# Substitutions in a minibinder against 7,8-dihydroneopterin aldolase

The target is bacterial 7,8-dihydroneopterin aldolase, an enzyme of folate biosynthesis.

Target sequence: MSHKISLKNMVFYGFHGVYEFERELGQRFYVDLDMKADLRQAGVNDRLEETIDYVSVYNQTKEIVENHRFQLLEALSYHIAGEVLRLRPLVEEVTVRVRKPSVPIAAALDCVEVEAVRRRGE

The site centres on a short helix bearing Phe21 and Leu25, with Tyr19 just before it. Alongside lie the strand residues Tyr13, Gln27, Arg28 and Pro101, and a loop containing Ser102 and Pro104. The binder is a helical protein of 67 residues.

Starting sequence: MSELEKEFIREVKEIFGDEAEEAIELFRRLRERLGMSMSELIIAVRFFKAEDPFHALERLKAFLKRR

Folding the sequences together gives this model.
Amino acid sequence: MSHKISLKNMVFYGFHGVYEFERELGQRFYVDLDMKADLRQAGVNDRLEETIDYVSVYNQTKEIVENHRFQLLEALSYHIAGEVLRLRPLVEEVTVRVRKPSVPIAAALDCVEVEAVRRRGE
Amino acid sequence: MSELEKEFIREVKEIFGDEAEEAIELFRRLRERLGMSMSELIIAVRFFKAEDPFHALERLKAFLKRR
Repeated sequence: MSHKISLKNMVFYGFHGVYEFERELGQRFYVDLDMKADLRQAGVNDRLEETIDYVSVYNQTKEIVENHRFQLLEALSYHIAGEVLRLRPLVEEVTVRVRKPSVPIAAALDCVEVEAVRRRGE
Repeated sequence: MSELEKEFIREVKEIFGDEAEEAIELFRRLRERLGMSMSELIIAVRFFKAEDPFHALERLKAFLKRR
């Protein structure tokens, strides 16, 4: 693919988690999203309609993280990647990384991150 | 006092320091509100470990006030 568009460190408040208190109290989730596409026509023509509307990708990601409730980050990340890919024919591959900083385990770490990769035709 | 209740108090003191007495009360109210076991409550205390203690207490208060 000729281009990669990245939305880096999007921050949303969501209600995802295995424990009921996580789903009731909520927490911040941090999301990276990469899209690989052949955008050579947009690169040559400098026309907005020939590229990916990354504002719409941000808004779709926001809607999913804020209004859905998943138990697993694997499910959340996989769902975001699938929906972004489904609605945008130019996108060949979506990578979604979701981080949650509040880990309900007795561990000294900064966050848990789950990465999902989905490709057109999979 | 059960061993799990002792662990809960110890964990709250470790995380919340001088605010531990207030935090213990708020977590006990959270447990009652959500019907949690002591084991779940201890996990919930650890959930706030990475958060600034002041902000954690404010979130607990806000949640308990809504219901």

All structures and effects on binding here come from computer modelling rather than measurement. Each design is compared with the parent sequence, meaning the best one so far.

## Lys65Ala

Lys65Ala, in binder helix 4, leaves predicted binding about the same. Neither side chain makes a lasting contact with the target, which probably explains the indifference. The parent sequence keeps Lys65.

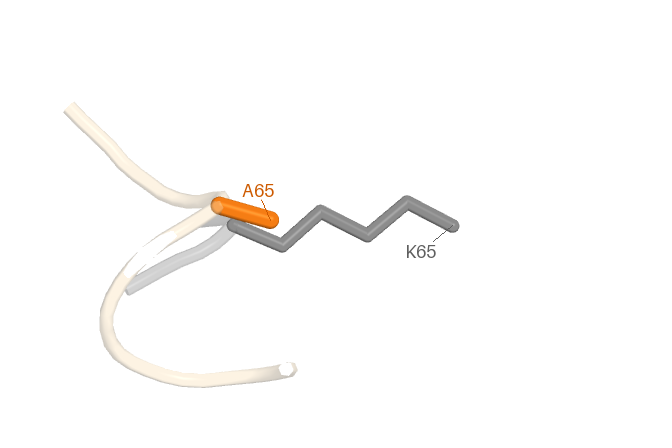
Lys65Ala, with the old side chain gray and the new one orange; target residues, blue in other close-ups, are too distant to appear. In every panel, a dashed line is a polar contact in that particular model; the text follows the consensus of the predictions, so the two can differ.

## Ala56Met

Ala56Met, also in helix 4, gives a far better predicted binder. Alanine has no consistent target contact, whereas methionine reaches the target's Leu25, plausibly filling hydrophobic space. Elsewhere, binder Glu40 settles against target Tyr19 and Phe21, although binder Arg59 loses a hydrogen bond to the target's Gly26 backbone. This becomes the parent sequence.

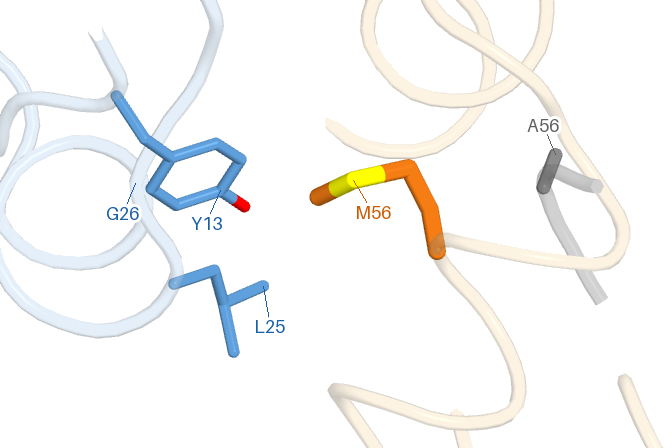
Ala56Met beside target Tyr13, Leu25 and Gly26.

## Leu34Arg

With Leu34Arg in helix 2, the design ranks far worse. Leucine lies against the target's Glu20 and Phe21, and a charged group may suit that aromatic surface poorly. The arginine variant cannot be placed reliably on the target, so its contacts are unknown.

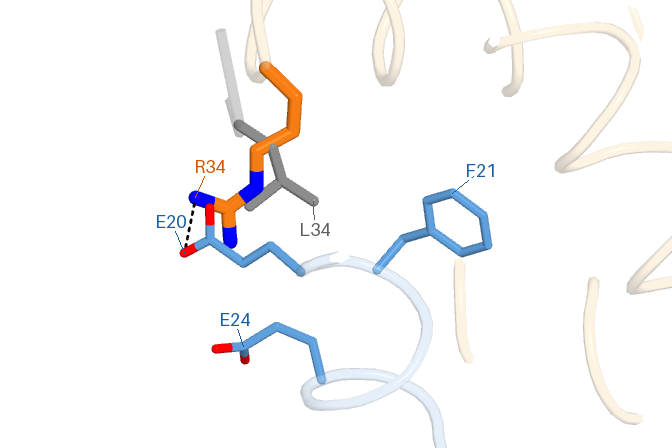
Leu34Arg with target Glu20, Phe21 and Glu24.

## Ile43Val

Ile43Val, in helix 3, makes no appreciable difference to the ranking. The smaller side chain lets go of target Pro104 but still meets Tyr19 and Phe21, suggesting that the proline contact is dispensable. Ile43 stays.

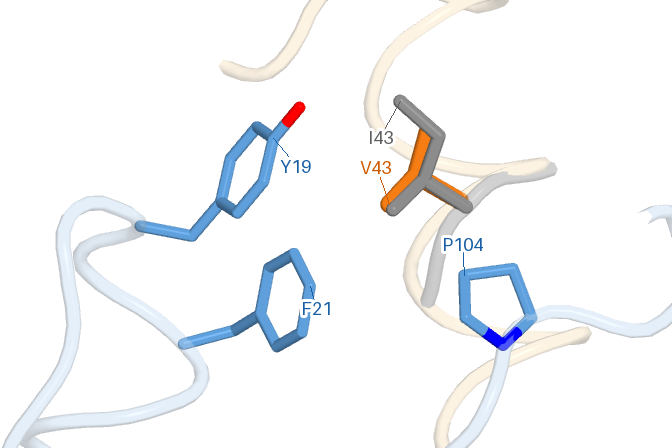
Ile43Val among target Tyr19, Phe21 and Pro104.

## His55Glu and Arg59Ile

Together, His55Glu and Arg59Ile in helix 4 are predicted to boost binding. Histidine only grazes the target's Tyr13, while glutamate forms a salt bridge with its Arg28. At binder position 59, hydrogen bonds to target Tyr13 and the Leu25 backbone give way to nonpolar packing against both residues. Either could help, and this design alone cannot separate them. Both are carried forward.

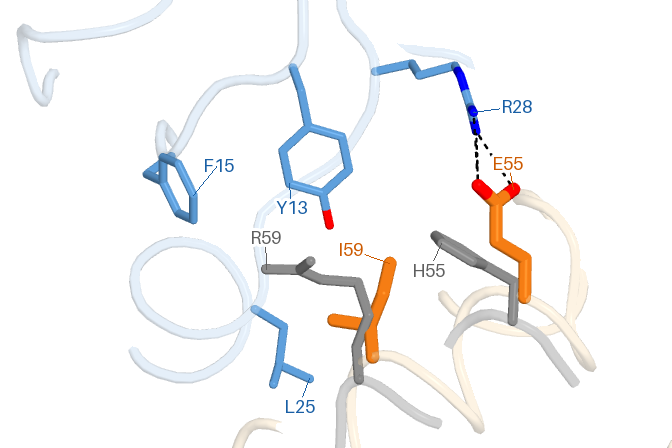
His55Glu and Arg59Ile with target Tyr13, Phe15, Leu25 and Arg28.

## Ile43Tyr and Phe63Lys

Combining Ile43Tyr with Phe63Lys yields a poorer predicted binder. Tyrosine keeps isoleucine's target partners, Tyr19, Phe21 and Pro104. In helix 4, lysine still touches target Leu25 but replaces the ring's packing against Glu24 with a backbone hydrogen bond. The cost could come from crowding at 43, the lost ring at 63, or both.

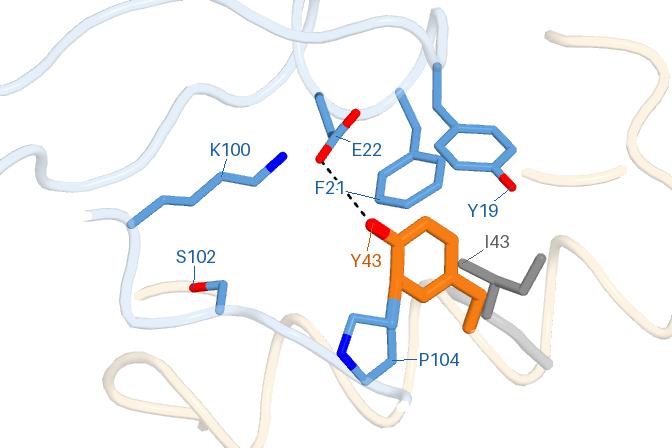
Ile43Tyr near target Tyr19, Phe21 and Pro104.

## Leu60Met

Leu60Met ranks about level with the parent sequence, which is retained. Both side chains merely brush the target's Leu25 from helix 4, so this position seems peripheral.

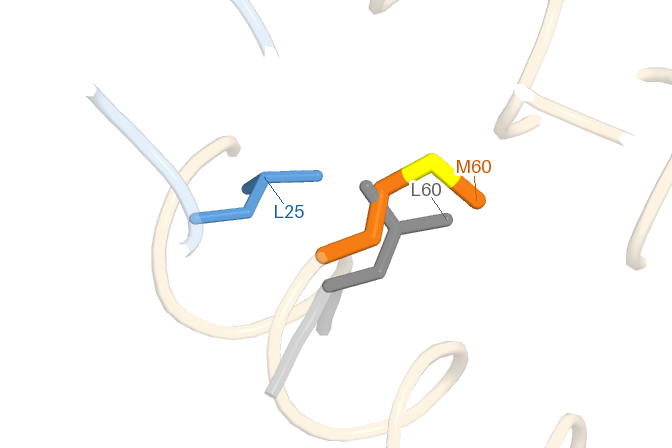
Leu60Met next to target Leu25.

## Phe48Tyr

Phe48Tyr, in helix 3, is predicted to diminish binding. The ring stays on target Leu25, and tyrosine adds a hydrogen bond to the Gly26 backbone. However, binder Glu51 loses its contacts with target Gln27 and Arg28. Accommodating the hydroxyl may cost more than the new bond returns.

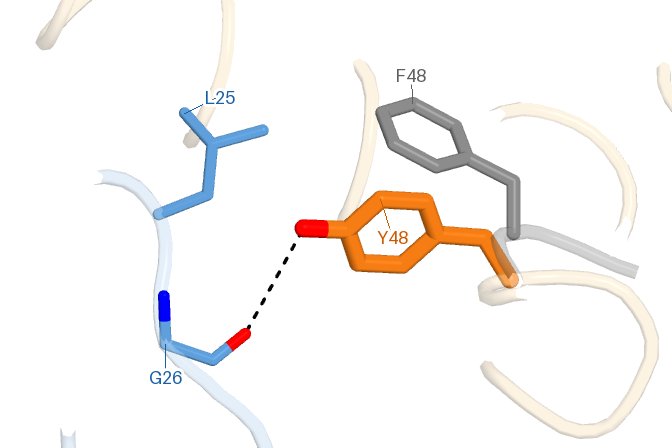
Phe48Tyr beside target Leu25 and Gly26.

## Glu40Gln and Ala50Thr

The helix 3 pair Glu40Gln and Ala50Thr ranks worse. Glutamate rests against target Tyr19 and Phe21, whereas glutamine only skims Phe21. Threonine loses alanine's faint contact with target Pro101 and Ser102, and binder Glu51 again leaves target Gln27 and Arg28. The packing looks looser, but neither substitution can be singled out.

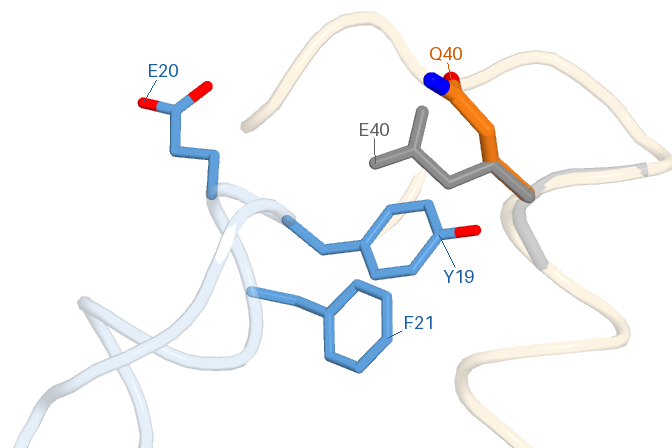
Glu40Gln with target Tyr19, Glu20 and Phe21.

## Phe47Pro

A far poorer predicted binder results from Phe47Pro. Phenylalanine spans the target's Phe21, Glu22 and Gln27, while proline reaches only Ser102. Binder residues Glu40, Arg46 and Phe48 also lose contacts. Proline lacks the backbone amide hydrogen that a helix relies on, so it probably distorts helix 3 as well as removing the ring.

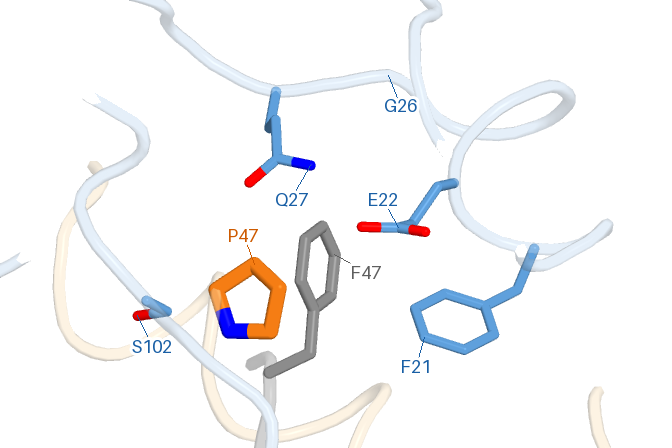
Phe47Pro among target Phe21, Glu22, Gln27 and Ser102.

## Glu55Asp

Glu55Asp ranks worse. The charge is unchanged, but the salt bridge to target Arg28 disappears, presumably because aspartate is one methylene too short. New contacts from binder Phe47 and Glu51 to target Ser102 do not compensate. This suggests that Glu55 contributes in its own right.

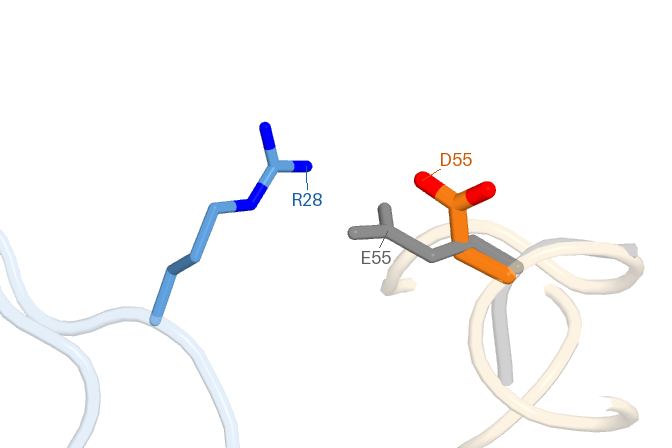
Glu55Asp opposite target Arg28.

## Glu40Thr and Ile59Arg

Predicted binding is essentially unchanged by Glu40Thr with Ile59Arg. Threonine preserves the packing against target Tyr19 and Phe21. Arginine gives up target Leu25 but touches and hydrogen-bonds to Tyr13. The substitutions may each be neutral or may offset one another, and neither is kept.

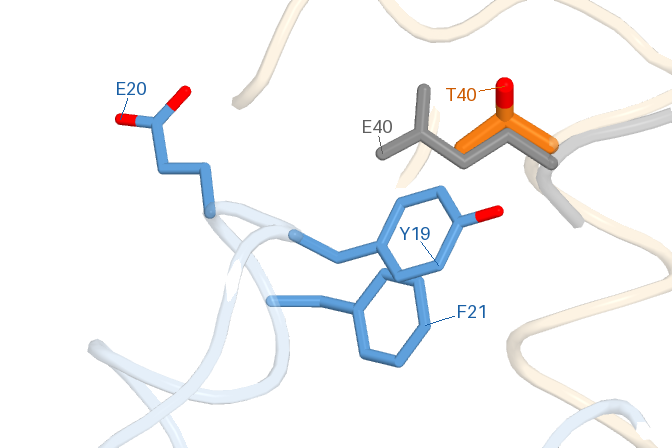
Glu40Thr with target Tyr19, Glu20 and Phe21.

## Met56Ala

The reversion Met56Ala is predicted to diminish binding greatly. In the current parent sequence, methionine only lightly touches target Tyr13, Leu25 and Gly26, so losing those contacts hardly explains so large an effect. It may support its neighbours: with alanine, binder Ile59 leaves target Tyr13, and binder Glu51 leaves target Gln27 and Arg28.

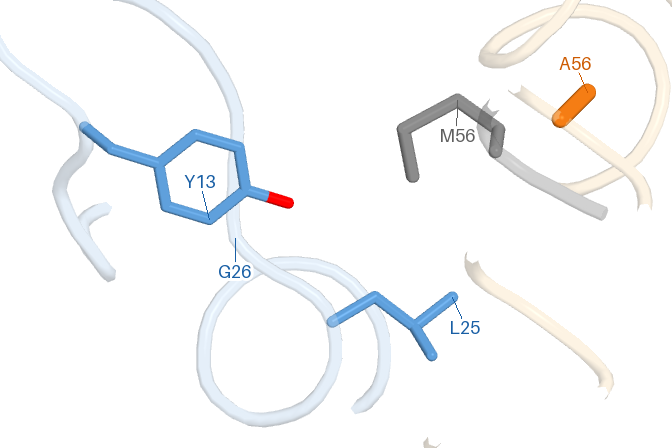
Met56Ala beside target Tyr13, Leu25 and Gly26.

## Ile59Leu

Ile59Leu makes a poorer predicted binder. Leucine keeps target Tyr13 but loses Leu25. The arginine design also lacks that packing without a net penalty, although it has a hydrogen bond and a second substitution. Leucine's branching may simply fit less well, with nothing to compensate.

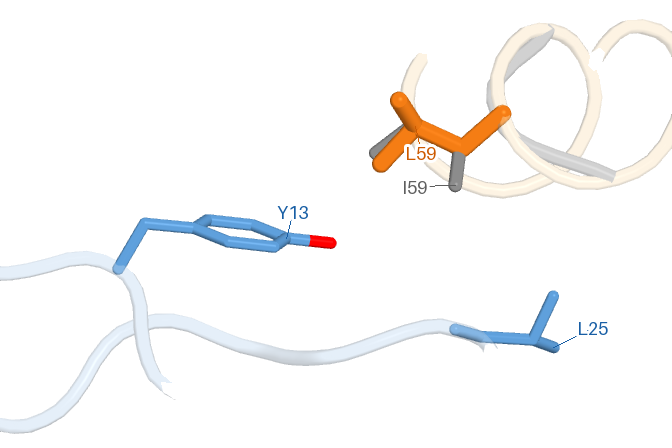
Ile59Leu with target Tyr13 and Leu25.

## Ala44Leu

With Ala44Leu in helix 3, the design ranks worse. Both residues contact the target's Phe21, but binder Glu40 loses its hold on that ring. The likely reading is a tight space in which extra bulk displaces neighbouring packing.

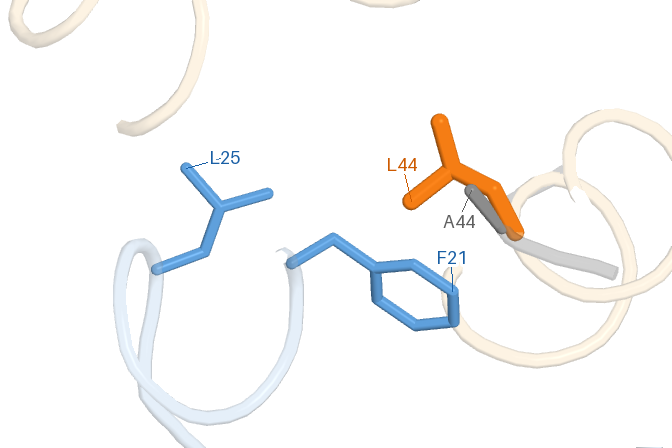
Ala44Leu near target Phe21 and Leu25.

## Leu34Tyr

Leu34Tyr is a far poorer predicted binder. Tyrosine retains target Glu20 but meets Glu24 in place of Phe21, and binder Glu40, Arg46 and Ile59 also shed contacts. Taken with the arginine result, this suggests that position 34 suits a compact nonpolar side chain.

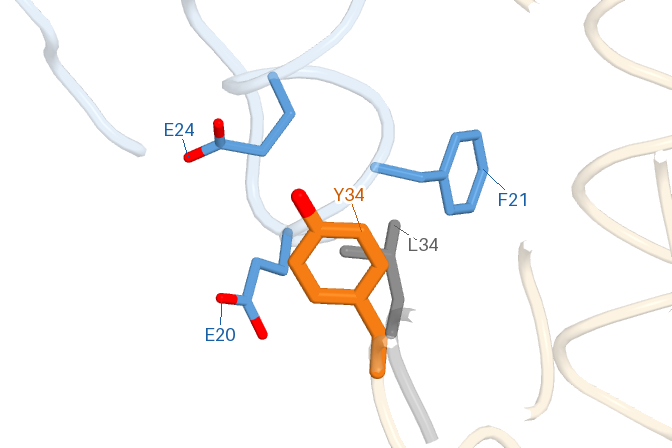
Leu34Tyr with target Glu20, Phe21 and Glu24.

## Ile59Val

Ile59Val ranks about the same, and isoleucine stays. Valine loses target Tyr13 but holds Leu25, the reverse of leucine. Among these aliphatic residues, branching at the beta carbon and contact with Leu25 appear to matter more than reaching Tyr13.

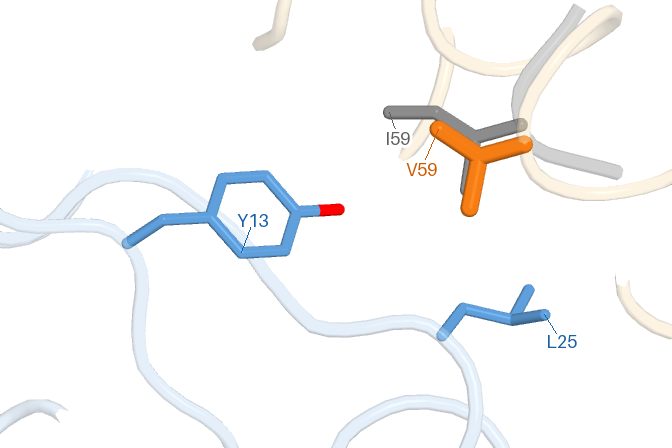
Ile59Val with target Tyr13 and Leu25.

## Phe47Asn and Ile59Leu

Phe47Asn together with Ile59Leu is predicted to diminish binding. Asparagine keeps target Phe21 and hydrogen-bonds to Ser102, but gives up Glu22 and Gln27. Leucine again misses target Leu25. Since Ile59Leu already ranks worse alone, the share due to asparagine is uncertain.

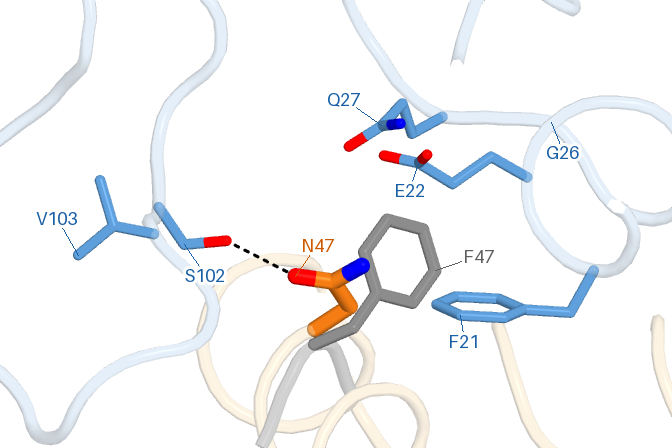
Phe47Asn among target Phe21, Glu22, Gln27 and Ser102.

## Glu51Asn

Glu51Asn, in the loop between helices 3 and 4, gives a better predicted binder. Glutamate touches target Gln27 and Pro101 and hydrogen-bonds to the Arg28 backbone, while asparagine retains only Pro101. The contacts do not explain the gain, though asparagine may suit the loop's conformation. The substitution is kept.

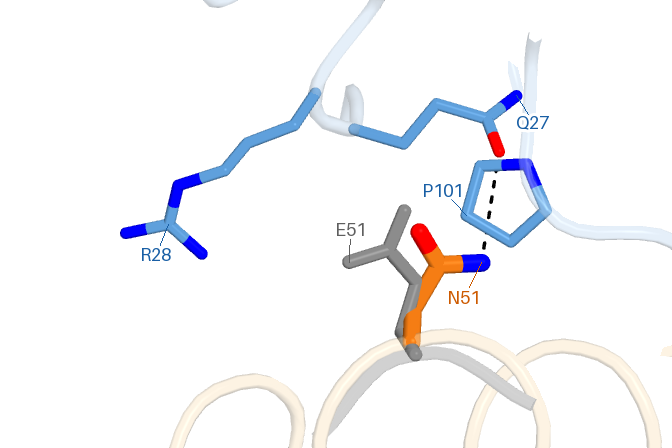
Glu51Asn beside target Gln27, Arg28 and Pro101.

## Ala56Met, His55Glu, Arg59Ile and Glu51Asn together

The best design carries these four substitutions. It ranks far better than the start, and its interface is predicted with confidence.

Final sequence: MSELEKEFIREVKEIFGDEAEEAIELFRRLRERLGMSMSELIIAVRFFKANDPFEMLEILKAFLKRR

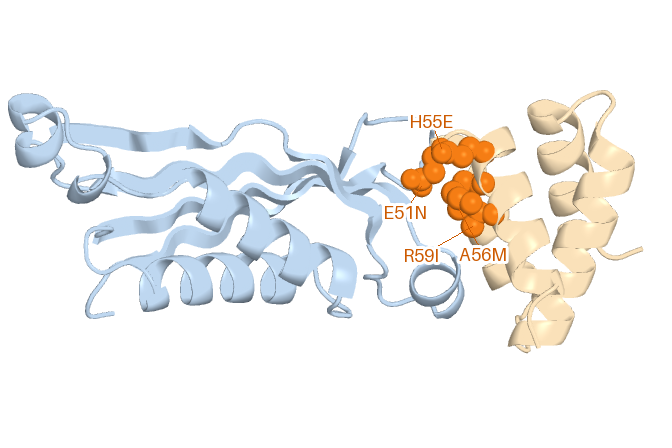
The final complex, with the target pale blue, the binder pale orange and the side chains that differ from the start as orange spheres.

The predictions favor a close, largely nonpolar fit around the target's Phe21 and Leu25. Around Phe21, the binder does best with leucine at 34, a small alanine at 44, isoleucine or valine at 43 and phenylalanine at 47, with Met36 and Glu40 completing the surface. Around Leu25, the favored binder residues are Phe48, Phe63 and isoleucine or valine at 59, with methionine strongly preferred to alanine at 56. At the polar edge, the predictions favor asparagine at 51 and a glutamate at 55, long enough to reach the target's Arg28.

They disfavor large polar residues at 34, extra bulk at 44, proline at 47, an added hydroxyl at 48, a shorter acid at 55 and leucine at 59. They also give no reason to trade well-fitted packing for an extra hydrogen bond.